Reading an antibody interface with ferredoxin:thioredoxin reductase

The target is ferredoxin:thioredoxin reductase, or a domain of it: MDAQELYEQLKKIQEARGYRFNADMSLTMPLMRSLLANRERYGYMACPCRLASGTFDSDRDIICPCEYRDADLDEFGSCFCGLYVTDEWNKNPELRTTVPERRPPEKLLAALGKK

The starting binder is an antibody Fv: VH: EVQLVQSGAEVKKPGESLKISCKGSGYDFLAYSIGWVRQMPGKGLEWMGIIGIFVEFIRYSPSFQGQVTISADKSITTAYLQWSSLKASDTAMYYCARADDDTHPGPFDLWGQGTLVTVSS VL: DIVMTQTPLSSPVTLGQPASISCRSSQSLENSEGEYLLSWLQQRPGQPPRLLIYEASKRASGVPDRFSGSGAGTDFTLKISRVEAEDVGVYYCMQTVREPYTFGGGTKVEIK

Modelled complex:
């Protein structure tokens, strides 16, 4: 499976659920490639913008789509990686701000402990 | 109609192999996970494991790791549970159940009718 | 492993009266979003399990409003406001916050 196939299948699944992808393919396609690389490395699509511990139990919350996606979309119009965005975010460059890390500090420390 | 249809009841002897199936229809099979649940006669429910269909990410309960194999065939929207060598203690009802999202299993919102497996000498 | 403890084991109820089932977990069932990943399942005699309640309090599609769930942390309750004959069966709580996913031991609801 290549990045285009992943994008097309995820788009089919996620848009049916009301989600939208970042329209900037220069960001979205590298994220697809990084998700595939993480799948190969870990067996699951860990968030490419976060440090994964490499164990399923520790990484559950950051398997894409992550547990923080809905809160970040509601508050900022974009998930942490910028992969999922609102329609308003896609249409309005002025809404495009850096999304702060919502992941609790104890989970971030656990990932560092795993190296 | 949205459903999971399991293969029919099986009567087996100890040491025989078995592969039972769970076919999903009426929904996007790739968008979900399929979990397997055992119910021994007169007992409660036990989670055996789960497969995220699109990514084919398979996880097992430690109690079943190495005892069964979970797999799927996306082309025919079917998940499988199989034993290489059945034991009498494998006599039970086996359910497949759909979970929302292949990465973050939600509730098991759709259940198959069950497959009764009887293993006796 | 998260141990799920249900009480009572058996709940004989007069038709039309309420029933209440308790589920206690050995660990919090809260995920990183603050949701409690606790489901309630109904298994009628000779039938597969059926989802009634998810995320502690949300009714699944097609489930009558006489079923309600509540609770937080480690203590959860399923209530049936007026038990009907079709409500006979075994009820299970289930957590999906951490693998292995685990069920309560079940509560048999029956008409007395």
């Amino acid at each position: 499976m290549d990045a285009q196939e992943l994008y097309e299948q995820l788009k089919k699944i996620q848009e049916a659920r009301g989600y939208r992808f970042n329209a900037d393919m220069s960001l979205t396609m590298p994220l697809m490639r990084s998700l595939l690389a993480n799948r190969e490395r870990y067996g699951y699509m860990a968030c490419p913008c976060r440090l994964a511990s490499g164990t399923f139990d520790s990484d559950r919350d950051i398997i894409c789509p992550c547990e923080y996606r809905d809160a970040d979309l509601d508050e900022f119009g974009s998930c942490f990686c910028g992969l999922y965005v609102t329609d308003e975010w896609n249409k309005n460059p002025e809404l495009r701000t850096t999304v702060p890390e919502r992941r609790p500090p104890e989970k971030l420390l656990a990932a560092l402990g795993k190296k | 109609e949205v459903q999971l249809v399991q293969s029919g009841a099986e009567v087996k002897k100890p040491g025989e192999s078995l592969k039972i199936s769970c076919k999903g229809s009426g929904y996007d099979f790739l968008a979900y996970s399929i979990g397997w649940v055992r119910q021994m006669p007169g007992k409660g429910l036990e989670w055996m494991g789960i497969i995220g269909i699109f990514v084919e990410f398979i996880r097992y309960s430690p109690s079943f790791q190495g005892q069964v194999t979970i797999s799927a065939d996306k082309s025919i929207t079917t998940a499988y549970l199989q034993w290489s060598s059945l034991k009498a203690s494998d006599t039970a009802m086996y359910y497949c159940a759909r979970a929302d999202d292949d990465t973050h299993p939600g509730p098991f919102d759709l259940w198959g009718q069950g497959t009764l497996v009887t293993v006796s000498s | 492993d998260i141990v799920m403890t249900q009480t009572p084991l058996s709940s004989p109820v007069t038709l039309g009266q309420p029933a209440s089932i308790s589920c206690r977990s050995s660990q919090s069932l809260e995920n990183s979003e603050g949701e409690y990943l606790l489901s309630w399942l109904q298994q009628r005699p000779g039938q597969p399990p059926r989802l009634l309640i998810y995320e502690a309090s949300k009714r699944a599609s097609g489930v009558p409003d006489r079923f309600s769930g509540s609770g937080a942390g480690t203590d959860f309750t399923l209530k049936i406001s007026r038990v009907e004959a079709e409500d006979v069966g075994v009820y299970y709580c289930m957590q999906t916050v951490r693998e292995p996913y685990t069920f309560g031991g079940g509560t048999k609801v029956e008409i007395k």

In the starting model, CDR-H2 of the heavy chain (HC) lies against the target's N-terminal helix and a patch around Tyr44 and Phe56. CDR-H3 reaches target Arg17 and the loop around Ile63, while the light chain (LC) meets Phe56, Arg60 and Glu67.

All structures and effects on binding here come from computation, not experiment. Numbering is sequential along each chain, and residues without an HC or LC label belong to the target. Each variant is compared with its parent, the best design so far.

What happens on mutating LC glutamate 99 to tyrosine, in CDR-L3?

Result: The variant is predicted to bind more weakly. LC Glu99 rests against Phe56, but with tyrosine the complex cannot be modelled reliably, so the cause is unclear.

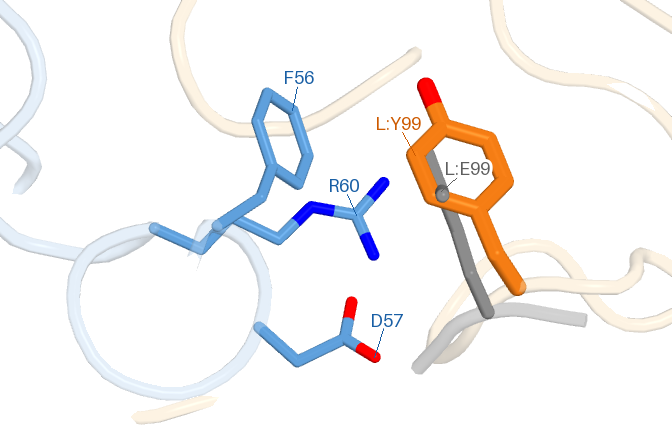
LC glutamate 99 to tyrosine, with the old side chain gray, the new one orange, and target Phe56, Asp57 and Arg60 blue. Dashes in these pictures mark polar contacts in a single prediction; a bond that most other predictions lack is treated as absent in the text.

What about HC arginine 59 to isoleucine, in CDR-H2?

Result: Predicted affinity falls sharply. HC Arg59 also lies against Phe56. A shorter, branched side chain may fail to reach that ring, though there is no dependable structure of the variant to check.

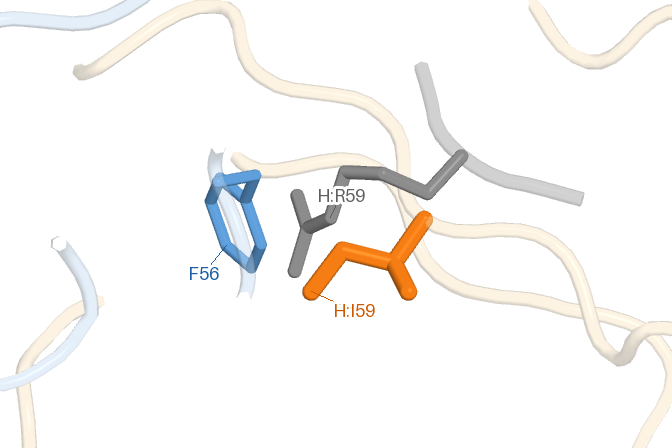
HC arginine 59 to isoleucine, beside target Phe56.

How does HC glycine 106 to tyrosine fare in CDR-H3?

Result: The mutation is computed to be favorable and joins the parent. Neither residue touches the target consistently, while LC Ser32 loses its packing against Glu67 and LC Glu33 its hydrogen bond to the Tyr68 backbone. These contacts do not explain the gain; replacing a flexible glycine may steady the loop.

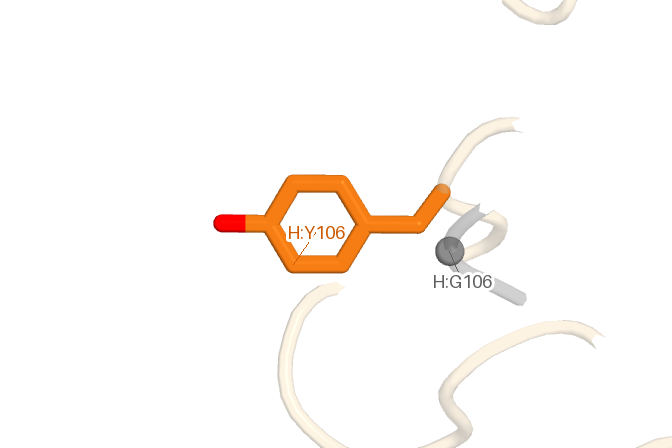
HC glycine 106 to tyrosine, with no target residue near enough to draw.

What does HC phenylalanine 57 to serine do in CDR-H2?

Result: It is predicted to be strongly deleterious. The HC Phe57 ring covers Gly43, Tyr44 and Phe56, a surface that small, polar serine probably cannot span. The variant's placement on the target is uncertain.

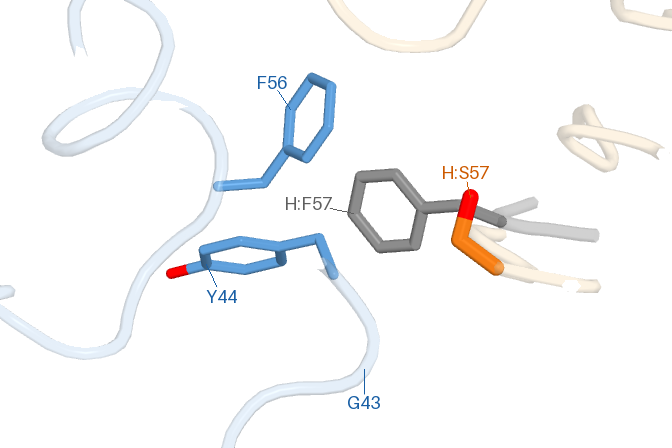
HC phenylalanine 57 to serine, with target Gly43, Tyr44 and Phe56.

What follows from HC histidine 104 to leucine, in CDR-H3?

Result: Predicted affinity falls. HC His104 hydrogen-bonds to the backbone of Arg60 and Ile63 and sits against Ile63 and Glu67. Leucine only leans on Arg60, and its side chain's inability to hydrogen-bond is a likely cost.

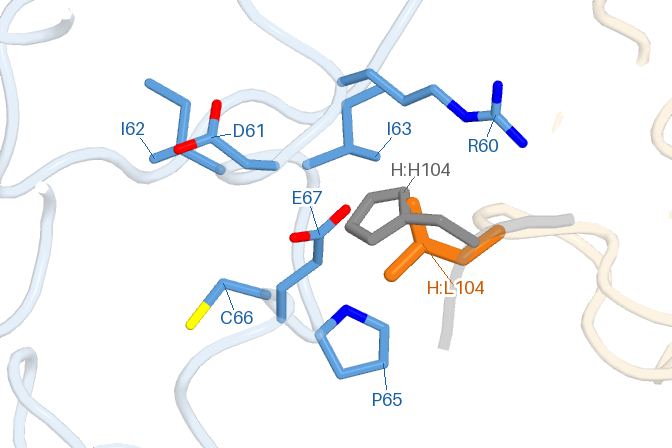
HC histidine 104 to leucine, near target Arg60, Ile63 and Glu67.

How about HC phenylalanine 54 to glutamine, in CDR-H2?

Result: This variant is predicted to bind much more weakly. HC Phe54 contacts Met1, Leu6, Gln9 and Leu10, a largely nonpolar group that probably suits an amide poorly. No trustworthy arrangement emerges with glutamine.

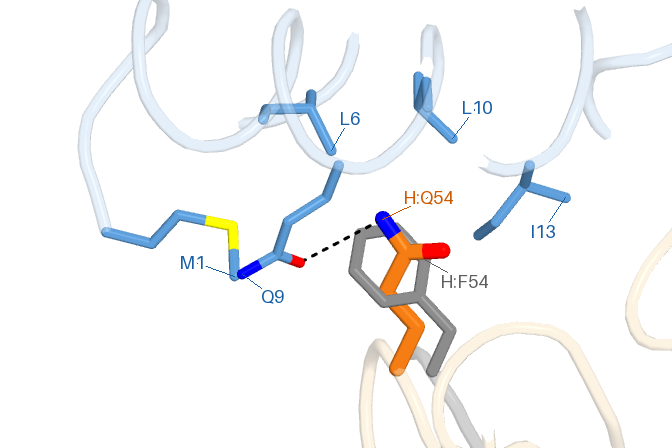
HC phenylalanine 54 to glutamine, with target Met1, Leu6, Gln9, Leu10 and Ile13.

And HC phenylalanine 54 to leucine?

Result: Predicted affinity rises sharply, and this variant becomes the parent. HC Leu54 keeps only the contacts with Gln9 and Leu10. It touches less of the target, but a smaller hydrophobic side chain may sit more comfortably against the helix.

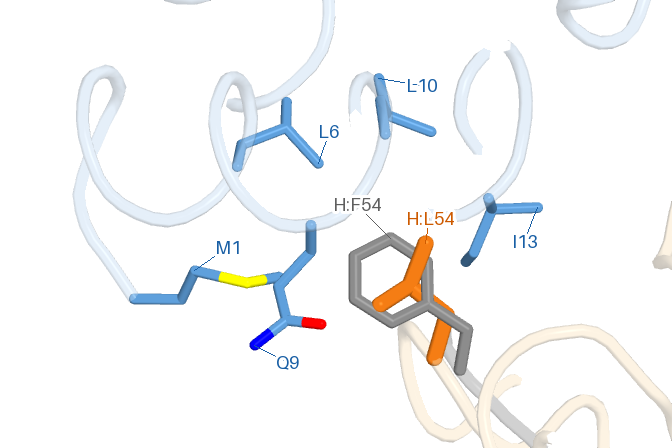
HC phenylalanine 54 to leucine, with target Met1, Leu6, Gln9, Leu10 and Ile13.

What is the effect of HC arginine 59 to valine?

Result: It is computed to be highly unfavorable. The parent's arginine touches Phe56, whereas valine, like isoleucine, leaves the binding geometry unresolved. Arginine's length or charge may matter, since its guanidinium group can stack on aromatic rings.

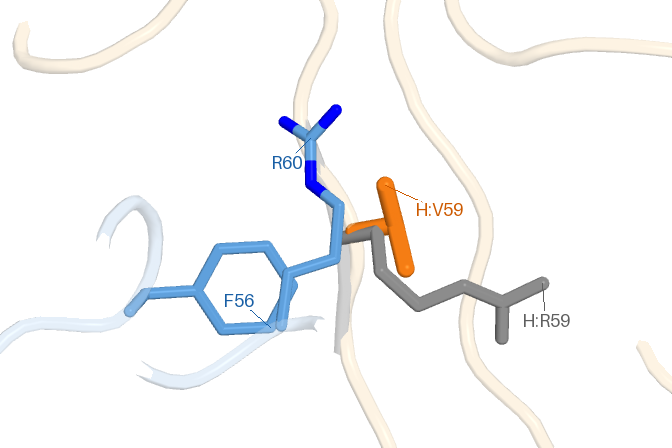
HC arginine 59 to valine near target Phe56 and Arg60, with the old binder laid onto the new pose.

How does LC asparagine 31 to tyrosine play out in CDR-L1?

Result: The variant is predicted to bind more tightly and is carried forward. LC Asn31 has no stable contact, whereas tyrosine reaches Arg60 and Glu67 and hydrogen-bonds to the latter, plausibly explaining the gain. LC Ser32 and LC Glu33 each give up an interaction with Glu67, while HC Leu30 gains contact with Gln9, and HC Asp102 with Gln14 and Arg17.

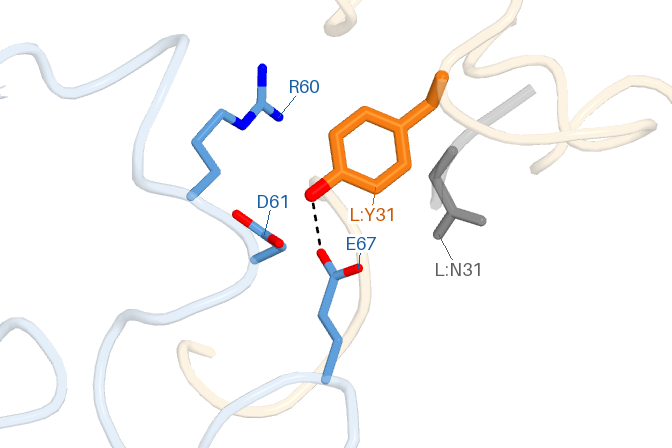
LC asparagine 31 to tyrosine, with target Arg60, Asp61 and Glu67.

What about HC phenylalanine 57 to lysine?

Result: Predicted affinity falls steeply. Lysine keeps the contact with Gly43 but loses Tyr44 and Phe56. Together with serine, it suggests that this patch needs a broad nonpolar face.

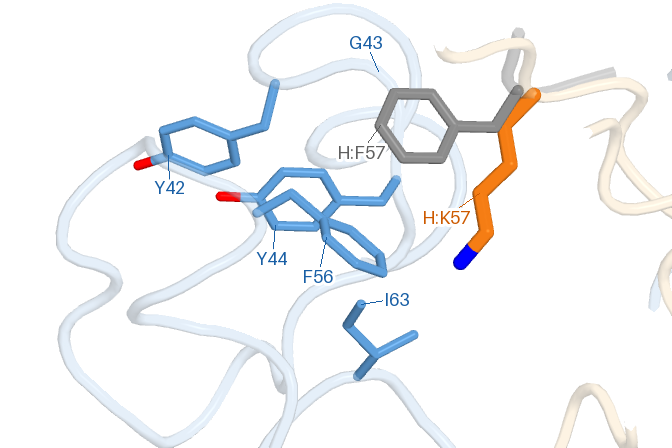
HC phenylalanine 57 to lysine, near target Gly43, Tyr44 and Phe56.

What comes of HC leucine 54 to tryptophan?

Result: The mutation is predicted to be strongly deleterious. In this parent leucine touches just Gln9. Tryptophan hydrogen-bonds to it and spreads over Leu6, Leu10, Ile13 and Met45 as well. However, HC Ala31 loses Ile13 and HC Asp100 loses its salt bridge to Arg17, so the bulk may displace neighboring loops.

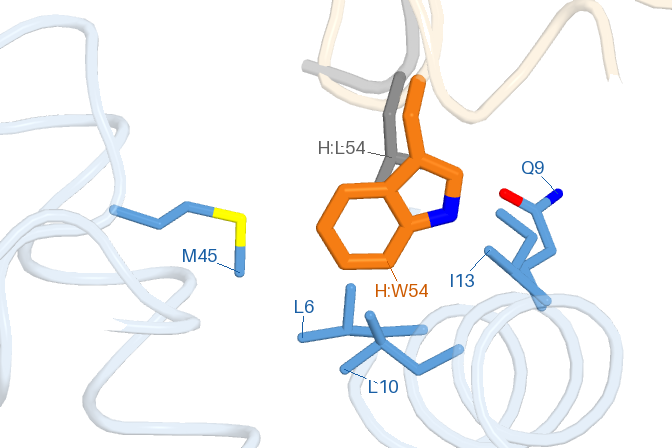
HC leucine 54 to tryptophan, with target Leu6, Gln9, Leu10, Ile13 and Met45.

And HC leucine 54 to glutamate?

Result: Much weaker binding is predicted. Glutamate trades packing on Gln9 for a backbone hydrogen bond, touches Ile13, hydrogen-bonds to Gln14 and forms a salt bridge with Arg17. The same HC Ala31 and HC Asp100 contacts vanish as with tryptophan, suggesting that the new interactions replace better ones.

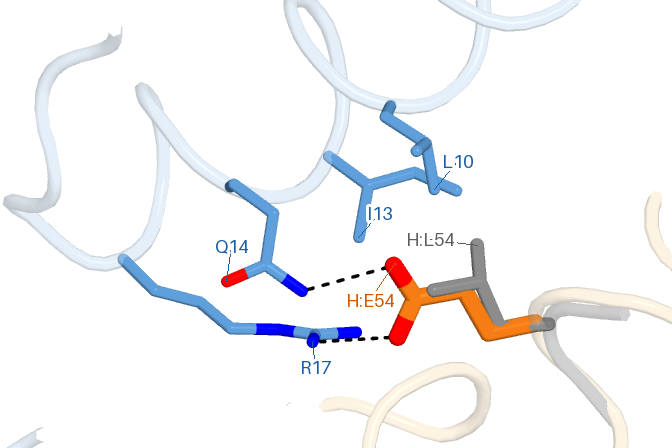
HC leucine 54 to glutamate near target Leu10, Ile13, Gln14 and Arg17, with the old binder laid onto the new pose.

What does HC histidine 104 to tyrosine do?

Result: It is predicted to be roughly neutral, and the parent keeps histidine. Here HC His104 touches and hydrogen-bonds to Glu67, while tyrosine lies against Phe56 instead. That aromatic contact, which leucine does not make, may offset the lost bond.

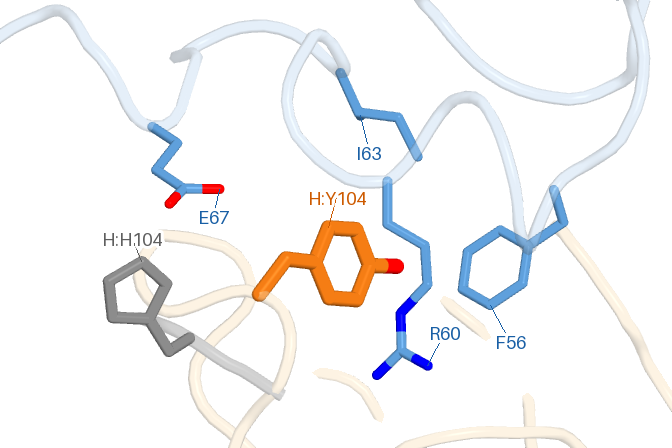
HC histidine 104 to tyrosine, with target Phe56, Arg60, Ile63 and Glu67.

How does HC valine 55 to isoleucine fare in CDR-H2?

Result: The change is computed to be unfavorable. Isoleucine retains valine's backbone hydrogen bond to Arg39 and its packing against Arg39 and Met45, and adds Tyr44. HC Leu54 gains Leu10 and Ile13, while HC Leu30 loses Gln9. The contacts offer no clear explanation.

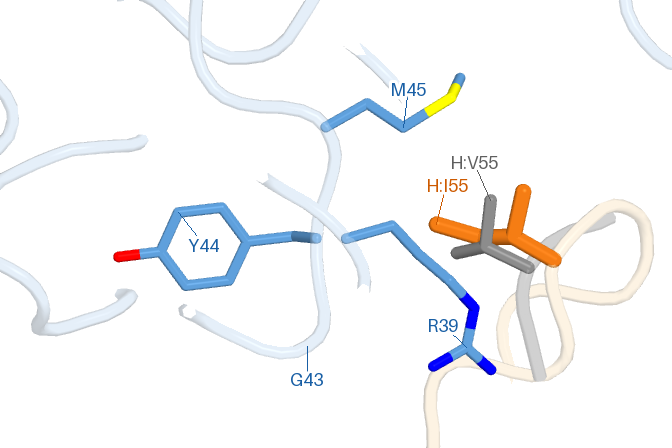
HC valine 55 to isoleucine, with target Arg39, Gly43, Tyr44 and Met45.

What happens with HC proline 105 to glutamine, in CDR-H3?

Result: Predicted affinity rises, and the mutation is kept. Both residues merely graze Arg60. Next door, however, HC His104 regains its hydrogen bonds to the Arg60 and Ile63 backbone and its packing against Ile63, although HC Asp102 stops packing against Arg17. Removing proline may free the loop to fit better.

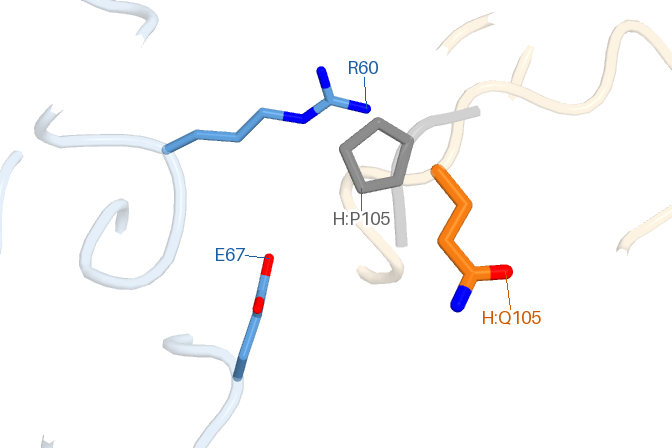
HC proline 105 to glutamine, with target Arg60 and Glu67.

The best design combines HC Leu54, HC Gln105, HC Tyr106 and LC Tyr31. It is predicted to bind far more tightly than the start, with a confidently modelled interface in which HC Tyr106 now rests against Phe56 and Arg60.

Its sequence is: VH: EVQLVQSGAEVKKPGESLKISCKGSGYDFLAYSIGWVRQMPGKGLEWMGIIGILVEFIRYSPSFQGQVTISADKSITTAYLQWSSLKASDTAMYYCARADDDTHQYPFDLWGQGTLVTVSS VL: DIVMTQTPLSSPVTLGQPASISCRSSQSLEYSEGEYLLSWLQQRPGQPPRLLIYEASKRASGVPDRFSGSGAGTDFTLKISRVEAEDVGVYYCMQTVREPYTFGGGTKVEIK

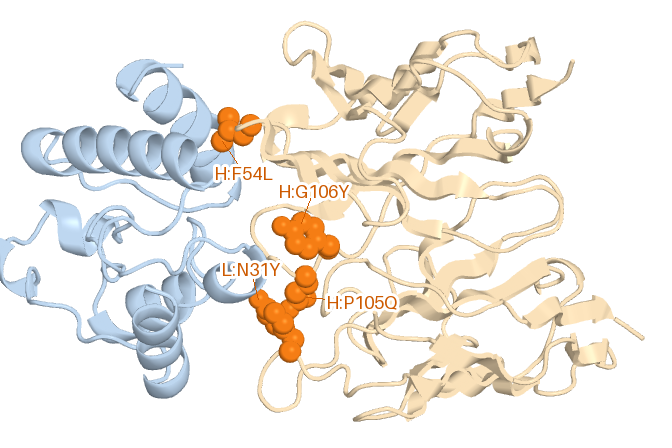
The final complex, with the target pale blue, the binder pale orange and the side chains that differ from the start as orange spheres.

Against this target, the predictions favor a medium-sized hydrophobic residue, HC Leu54, on the N-terminal helix, and compact HC Val55 beside Arg39 and Met45. Around Phe56 they favor keeping aromatic HC Phe57, long, charged HC Arg59 and acidic LC Glu99. The stretch from Arg60 to Glu67 suits rings that can hydrogen-bond, LC Tyr31 and HC His104, with HC Gln105 and HC Tyr106 alongside. HC Asp100 and HC Asp102 pair with Arg17 in the final model, though neither is varied.

The predictions argue against bulky or polar residues at HC 54, isoleucine at HC 55, loss of the ring at HC 57, aliphatic replacements at HC 59 or HC 104, and tyrosine at LC 99. Extra contacts alone are a poor guide, especially when they cost neighboring residues their own.